User: The target is a transposase from Megasphaera, possibly just one domain of it.

Target sequence: MYLTQSNVIRGLSKQEYTMLREMCQYSNNLYNVAVYTIRQHYFDTRQFLRYEENYPICKENENYGLLQAGVAQQILKMADRSFRSFFGILQKVKAGDYQSKDVLHPEIAFLR

Starting binder sequence: GLSEAEKKLIDKILDKILKKEIKELKEYKKSDEGGGISDELVEAIIKNQKEMFEDAKEMLENDPELAKAFLKEAKKQ

Advisor: All structures and binding effects here are model predictions, and experiments might show something different.

User: What happens if the binder changes K to R at position 20, F to K at 53 and D to E at 55?

Advisor: This design is predicted to be strongly beneficial and becomes the template. On binder helix 2, the longer E55 keeps the salt bridge to target R39 and adds packing against it. K53 lies against target F86, which F53 only grazed, while R20 on helix 1 newly brushes target S85. The binder also shifts, bringing its I17 and L18 onto F86, so no single change can take the credit.

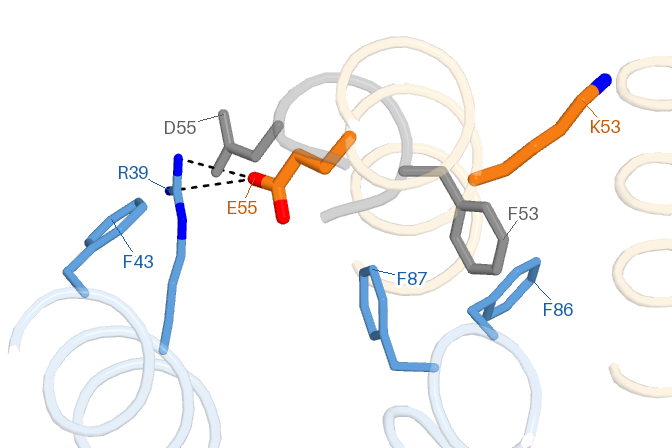
D to E at 55 and F to K at 53 near target R39 and F86, with old side chains gray, new ones orange and target residues blue. Each close-up shows one of several predicted models, with close polar atoms joined by dashes; the text counts only contacts that most of the models share.

User: What about A to N at position 44, M to V at 52 and L to F at 66?

Advisor: The set is predicted to be highly beneficial, and all three changes enter the template. On helix 2, N44 hydrogen-bonds to target N28 and N32, which alanine's side chain cannot do. The compact V52 touches fewer residues than methionine but keeps target F83, F86 and F87. On helix 3, F66 adds target V93 to L90 and K94, plausibly covering more nonpolar surface.

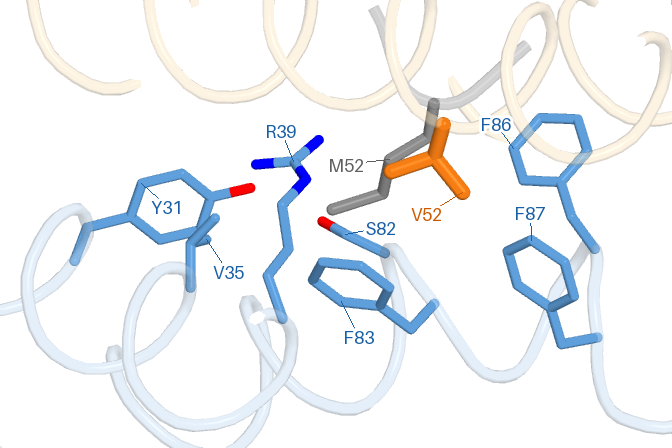
M to V at 52 beside target F83, F86 and F87.

User: And L to I at position 18, K to E at 53 and E to L at 55?

Advisor: They are predicted to be strongly deleterious. Binder L55 reaches target F43 but cannot form the R39 salt bridge. On helix 1, I18 loses leucine's contact with target F86, though E53 still touches that ring. Either loss could matter.

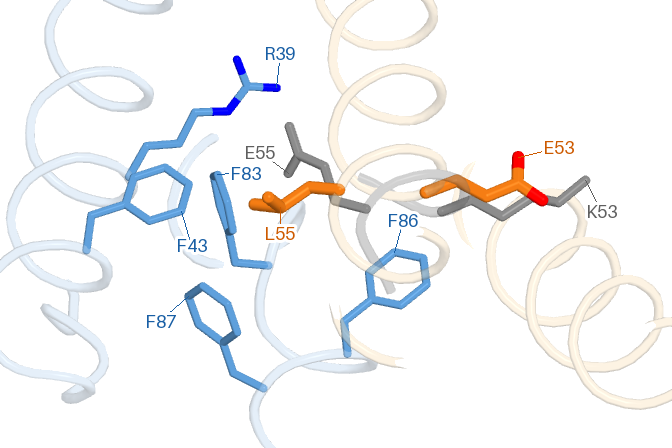
E to L at 55 and K to E at 53 near target R39, F43 and F86.

User: How about N to Y at position 44, V to E at 52 and F to N at 66?

Advisor: A strongly deleterious effect is predicted. Binder E52 gains a hydrogen bond to target S82 but puts a charge against F83 and F86, probably at a cost in desolvation. The small, polar N66 loses target L90 and V93, and Y44 keeps only the N32 hydrogen bond of the original pair.

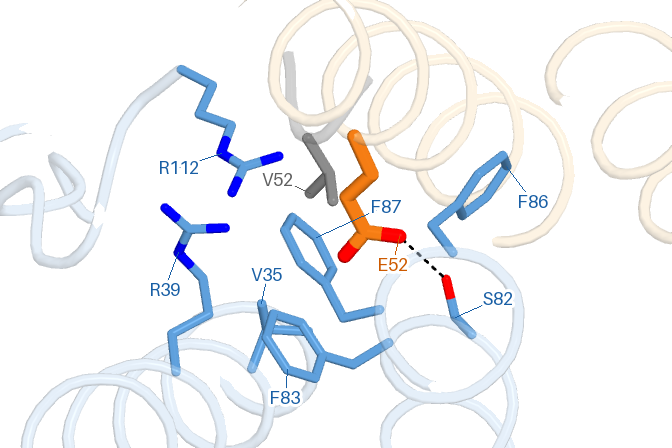
V to E at 52 among target S82, F83 and F86.

User: Suppose I changes to Q at position 17, E to Y at 55 and M to L at 59?

Advisor: That is predicted to be deleterious. Binder Y55 trades the salt bridge to target R39 for contact with F87, and L59 on helix 2 leaves target Y42 for I108. On helix 1, Q17 hydrogen-bonds to the backbone of target S85, but binder E21 loses its bond to that serine.

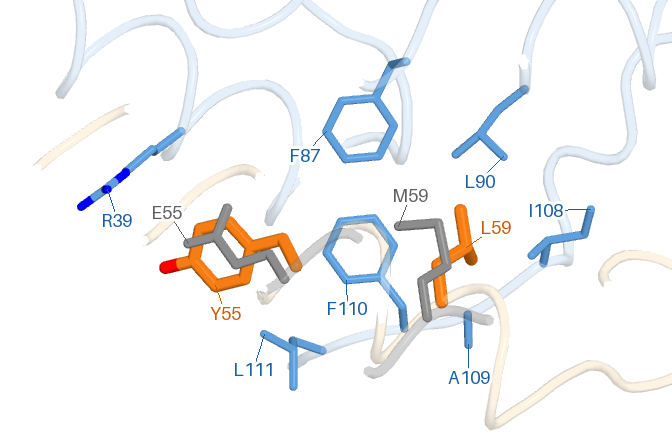
M to L at 59 and E to Y at 55 near target R39, F87 and I108.

User: What of G to N at position 36, E to V at 73 and A to M at 74?

Advisor: These changes are predicted to be beneficial, making this design the template. In a binder loop, N36 meets target V71, where glycine had no steady contact. On helix 3, V73 leaves target I89, keeps V93 and gains Y98 and V103, while M74 also reaches V103. Greasy side chains seem to suit this patch, though their share is not isolated.

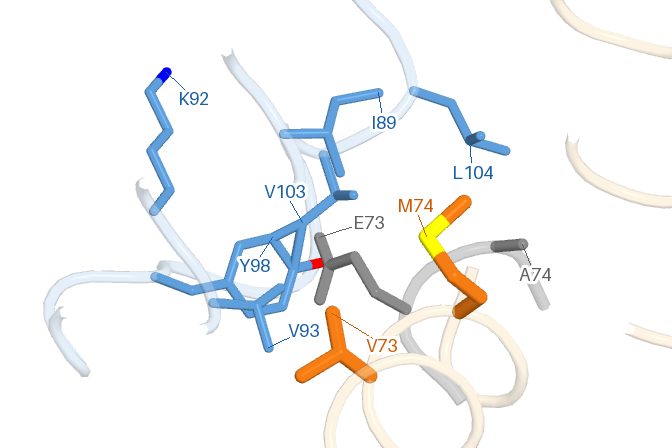
E to V at 73 and A to M at 74 near target V93, Y98 and V103.

User: And S to Q at position 38, E to R at 55 and F to Y at 66?

Advisor: The combination is predicted to be deleterious. The likeliest cause is binder R55, which shares the charge of target R39 and rests on F87 instead. Loop residue Q38 still touches target C24, and Y66 keeps phenylalanine's contacts while adding a hydrogen bond to the backbone of target L90.

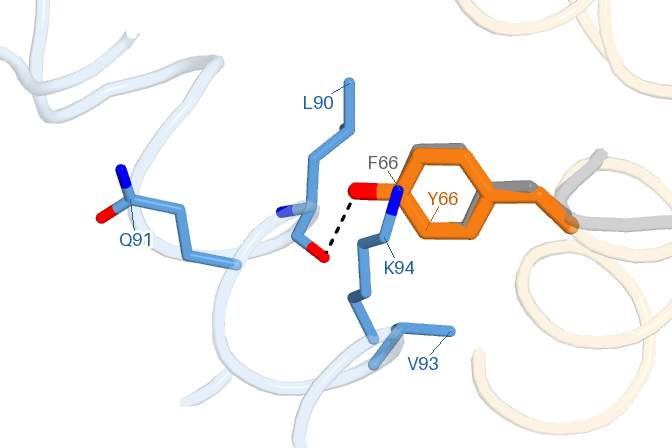
F to Y at 66 beside target L90, V93 and K94.

User: What about R to I at position 20, E to L at 40 and I to W at 45?

Advisor: This design is predicted to be deleterious. In the template, binder R20 hydrogen-bonds to the backbone of target L104 and lies against P106, whereas I20 merely skims L104. On helix 2, L40 gains firmer contact with target N28, and W45 keeps Y31 and M78 while hydrogen-bonding to S82 and the M78 backbone. These gains apparently fail to compensate.

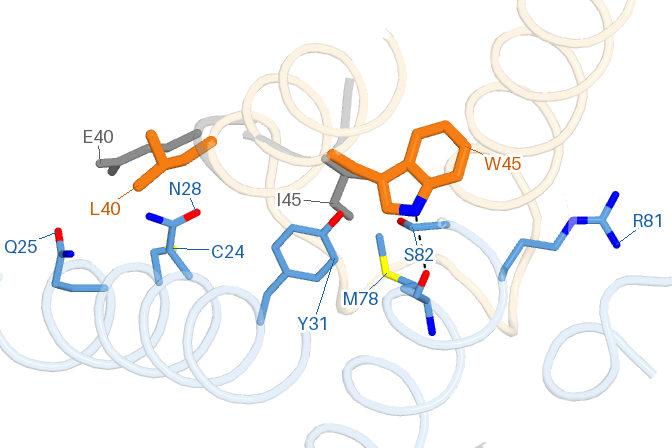
I to W at 45 and E to L at 40 near target N28, Y31, M78 and S82.

User: Now E to P at position 21, L to M at 25 and E to G at 40?

Advisor: Together they are predicted to be severely deleterious. Binder P21 loses glutamate's salt bridge to target R81 and hydrogen bond to S85. Proline and glycine may also destabilize helices 1 and 2. M25 sits closer against target M78, while position 40 hardly touches the target either way.

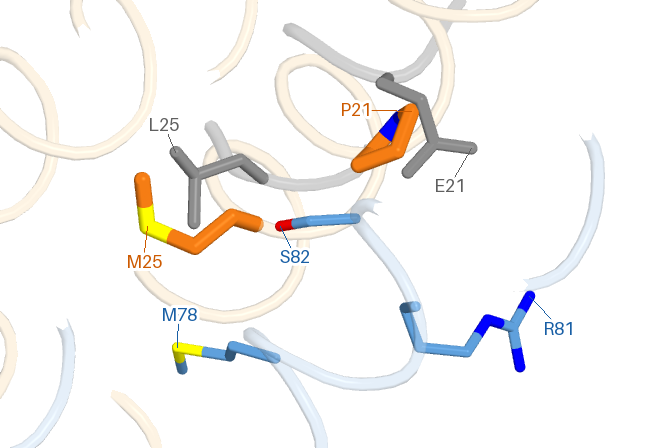
E to P at 21 and L to M at 25 near target M78 and R81, with the old binder overlaid on the new pose.

User: How does E to Y at position 24 fare, with N to I at 48 and A to T at 56?

Advisor: It is predicted to be neutral, so the template stays. On helix 1, Y24 replaces a salt bridge to target R81 with packing. On helix 2, I48 gives up hydrogen bonds to target Y31 and R39 but gains F83, and T56 moves from target F87 to F86 and L90. Nonpolar gains may balance polar losses.

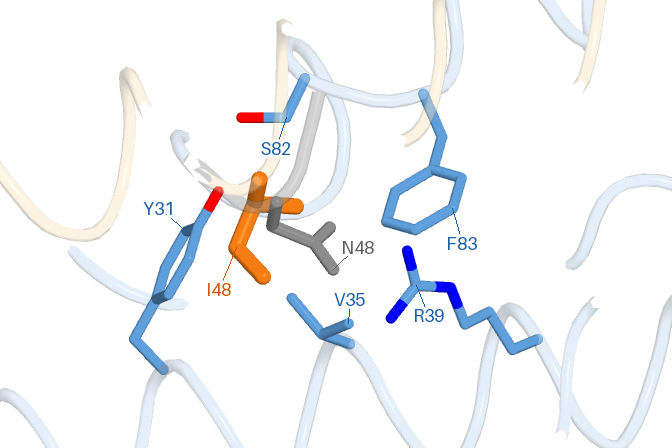
N to I at 48 near target Y31, V35, R39 and F83.

User: And R to F at position 20, M to W at 59 and D to R at 63?

Advisor: The predicted effect is strongly deleterious, and the binder shifts. Its F20 loses target L104 and P106. The bulky W59 hydrogen-bonds to target Y42 but loses methionine's packing with Y42 and F87. Loop position 63, previously without steady contact, now brings a positive charge near target R46, probably causing repulsion.

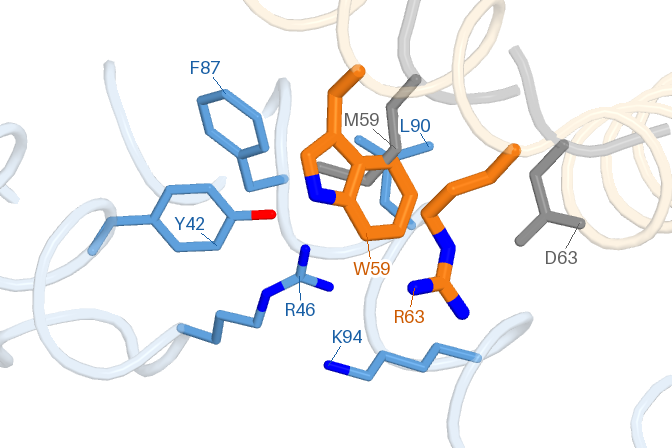
M to W at 59 and D to R at 63 near target Y42, R46 and F87.

User: What about N to V at position 44, Q to E at 49 and F to L at 66?

Advisor: This set is predicted to be neutral, leaving the template unchanged. Binder V44 exchanges its hydrogen bonds to target N28 and N32 for contact with Y31. L66 loses target L90 but keeps V93 and K94. On helix 2, E49 hydrogen-bonds to target S82, which glutamine only brushed, perhaps offsetting the losses.

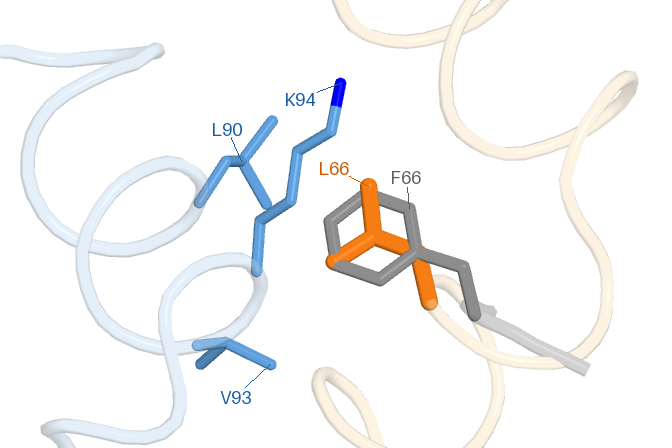
F to L at 66 beside target L90, V93 and K94.

User: Suppose E changes to V at position 55, L to S at 60 and D to S at 63?

Advisor: That is predicted to be highly deleterious. Binder V55 touches target F87 instead of pairing with R39, and the small S60 on helix 2 loses target L90. Position 63 still makes no steady contact. The binder shifts, and its F66 and F70 lose contacts too, suggesting that helix 3 is unseated.

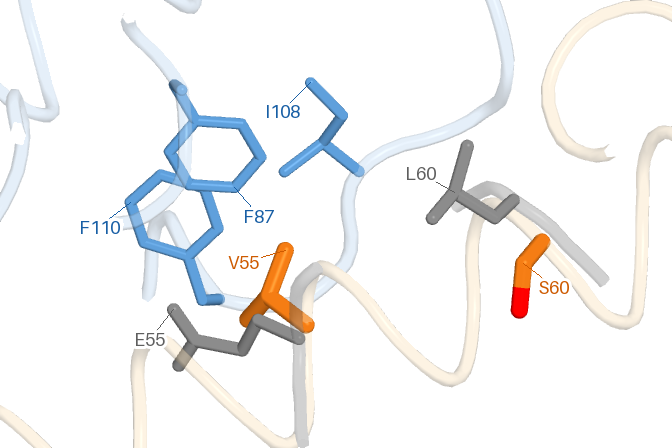
E to V at 55 and L to S at 60 with target F87, I108 and F110, the old binder overlaid on the new pose.

User: And L to M at position 18, L to K at 25 and F to M at 70?

Advisor: They are predicted to be strongly deleterious, with no reliable binding arrangement, so new contacts cannot explain the result. In the template, binder L18 meets target F86, L25 grazes M78, and F70 on helix 3 rests against L90.

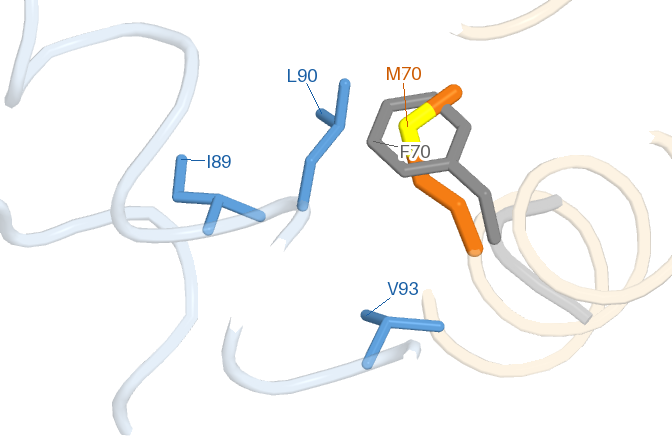
F to M at 70 near target I89, L90 and V93, with the variant overlaid on the template's pose.

User: How about E to I at position 21, K to R at 53 and E to D at 55?

Advisor: A deleterious effect is predicted. Binder R53 retains target F86, and D55 still pairs with R39, so suspicion falls on I21. It touches target S85 and F86 but loses the S85 hydrogen bond and the R81 salt bridge. Binder E24 loses its bridge to R81 as well.

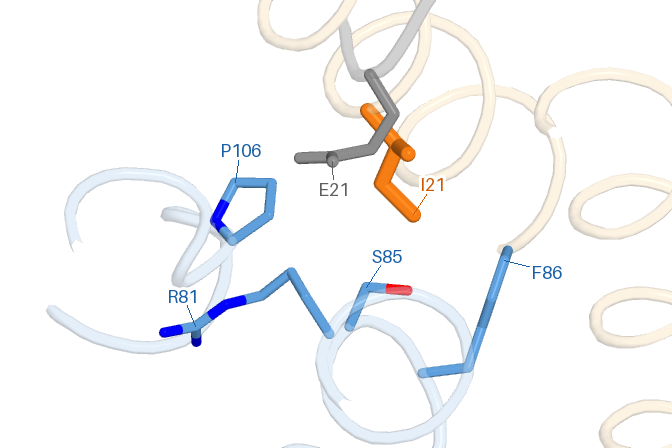
E to I at 21 near target R81, S85 and F86.

User: And E to D at position 21, E to P at 55 and D to N at 63?

Advisor: This design is predicted to be severely deleterious. Binder D21 keeps the hydrogen bond to target S85 but seems too short to pair with R81. P55 loses target R39 and may distort helix 2, while N63, like aspartate, has no steady contact.

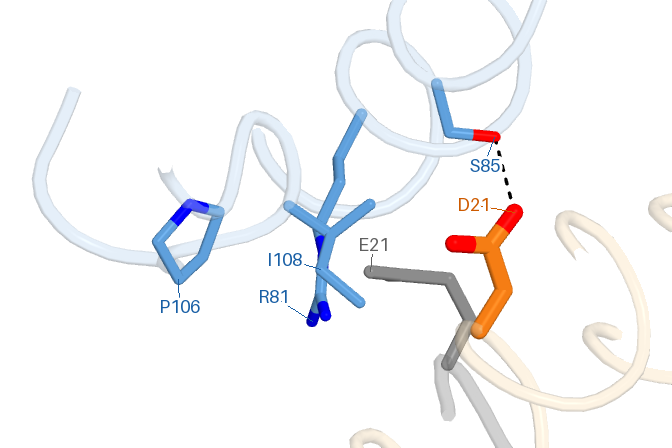
E to D at 21 near target R81 and S85.

User: Which design is best overall, and what does this target want?

Advisor: The template completed by the changes at 36, 73 and 74 is best. It is predicted to be strongly beneficial relative to the start, with a confidently modelled interface.

Its sequence is: GLSEAEKKLIDKILDKILKREIKELKEYKKSDEGGNISDELVENIIKNQKEVKEEAKEMLENDPEFAKAFLKVMKKQ

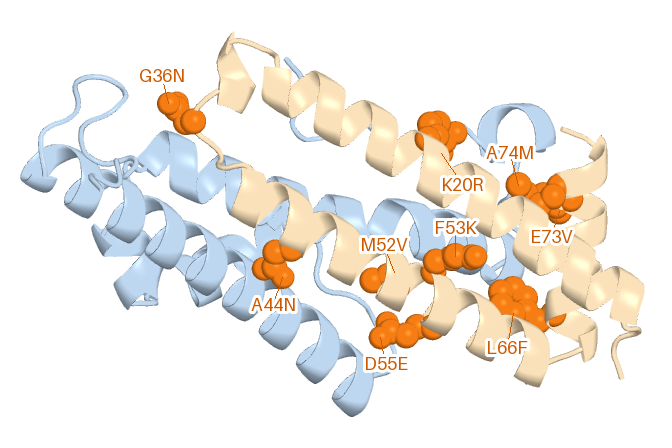
The whole final complex, with the target pale blue, the binder pale orange and changed side chains as orange spheres.

The predictions favor glutamates at binder positions 21 and 55, facing target R81 and R39, and arginine at 20 for the L104 backbone. Every design replacing one of these is predicted to be deleterious, though always alongside other changes.

They also favor nonpolar cover: binder I17, L18, V52 and M59 on the target's aromatic patch around F86 and F87, binder L60, F66 and F70 around L90, and binder V73 and M74 near V103. Binder positions 24, 44 and 48 appear more flexible, tolerating a trade of polar bonds for packing in the combinations tried.

The predictions argue against charge at binder position 52, positive charge facing target R39 or R46, small polar residues at binder 60 or 66, and proline within the contacting helices.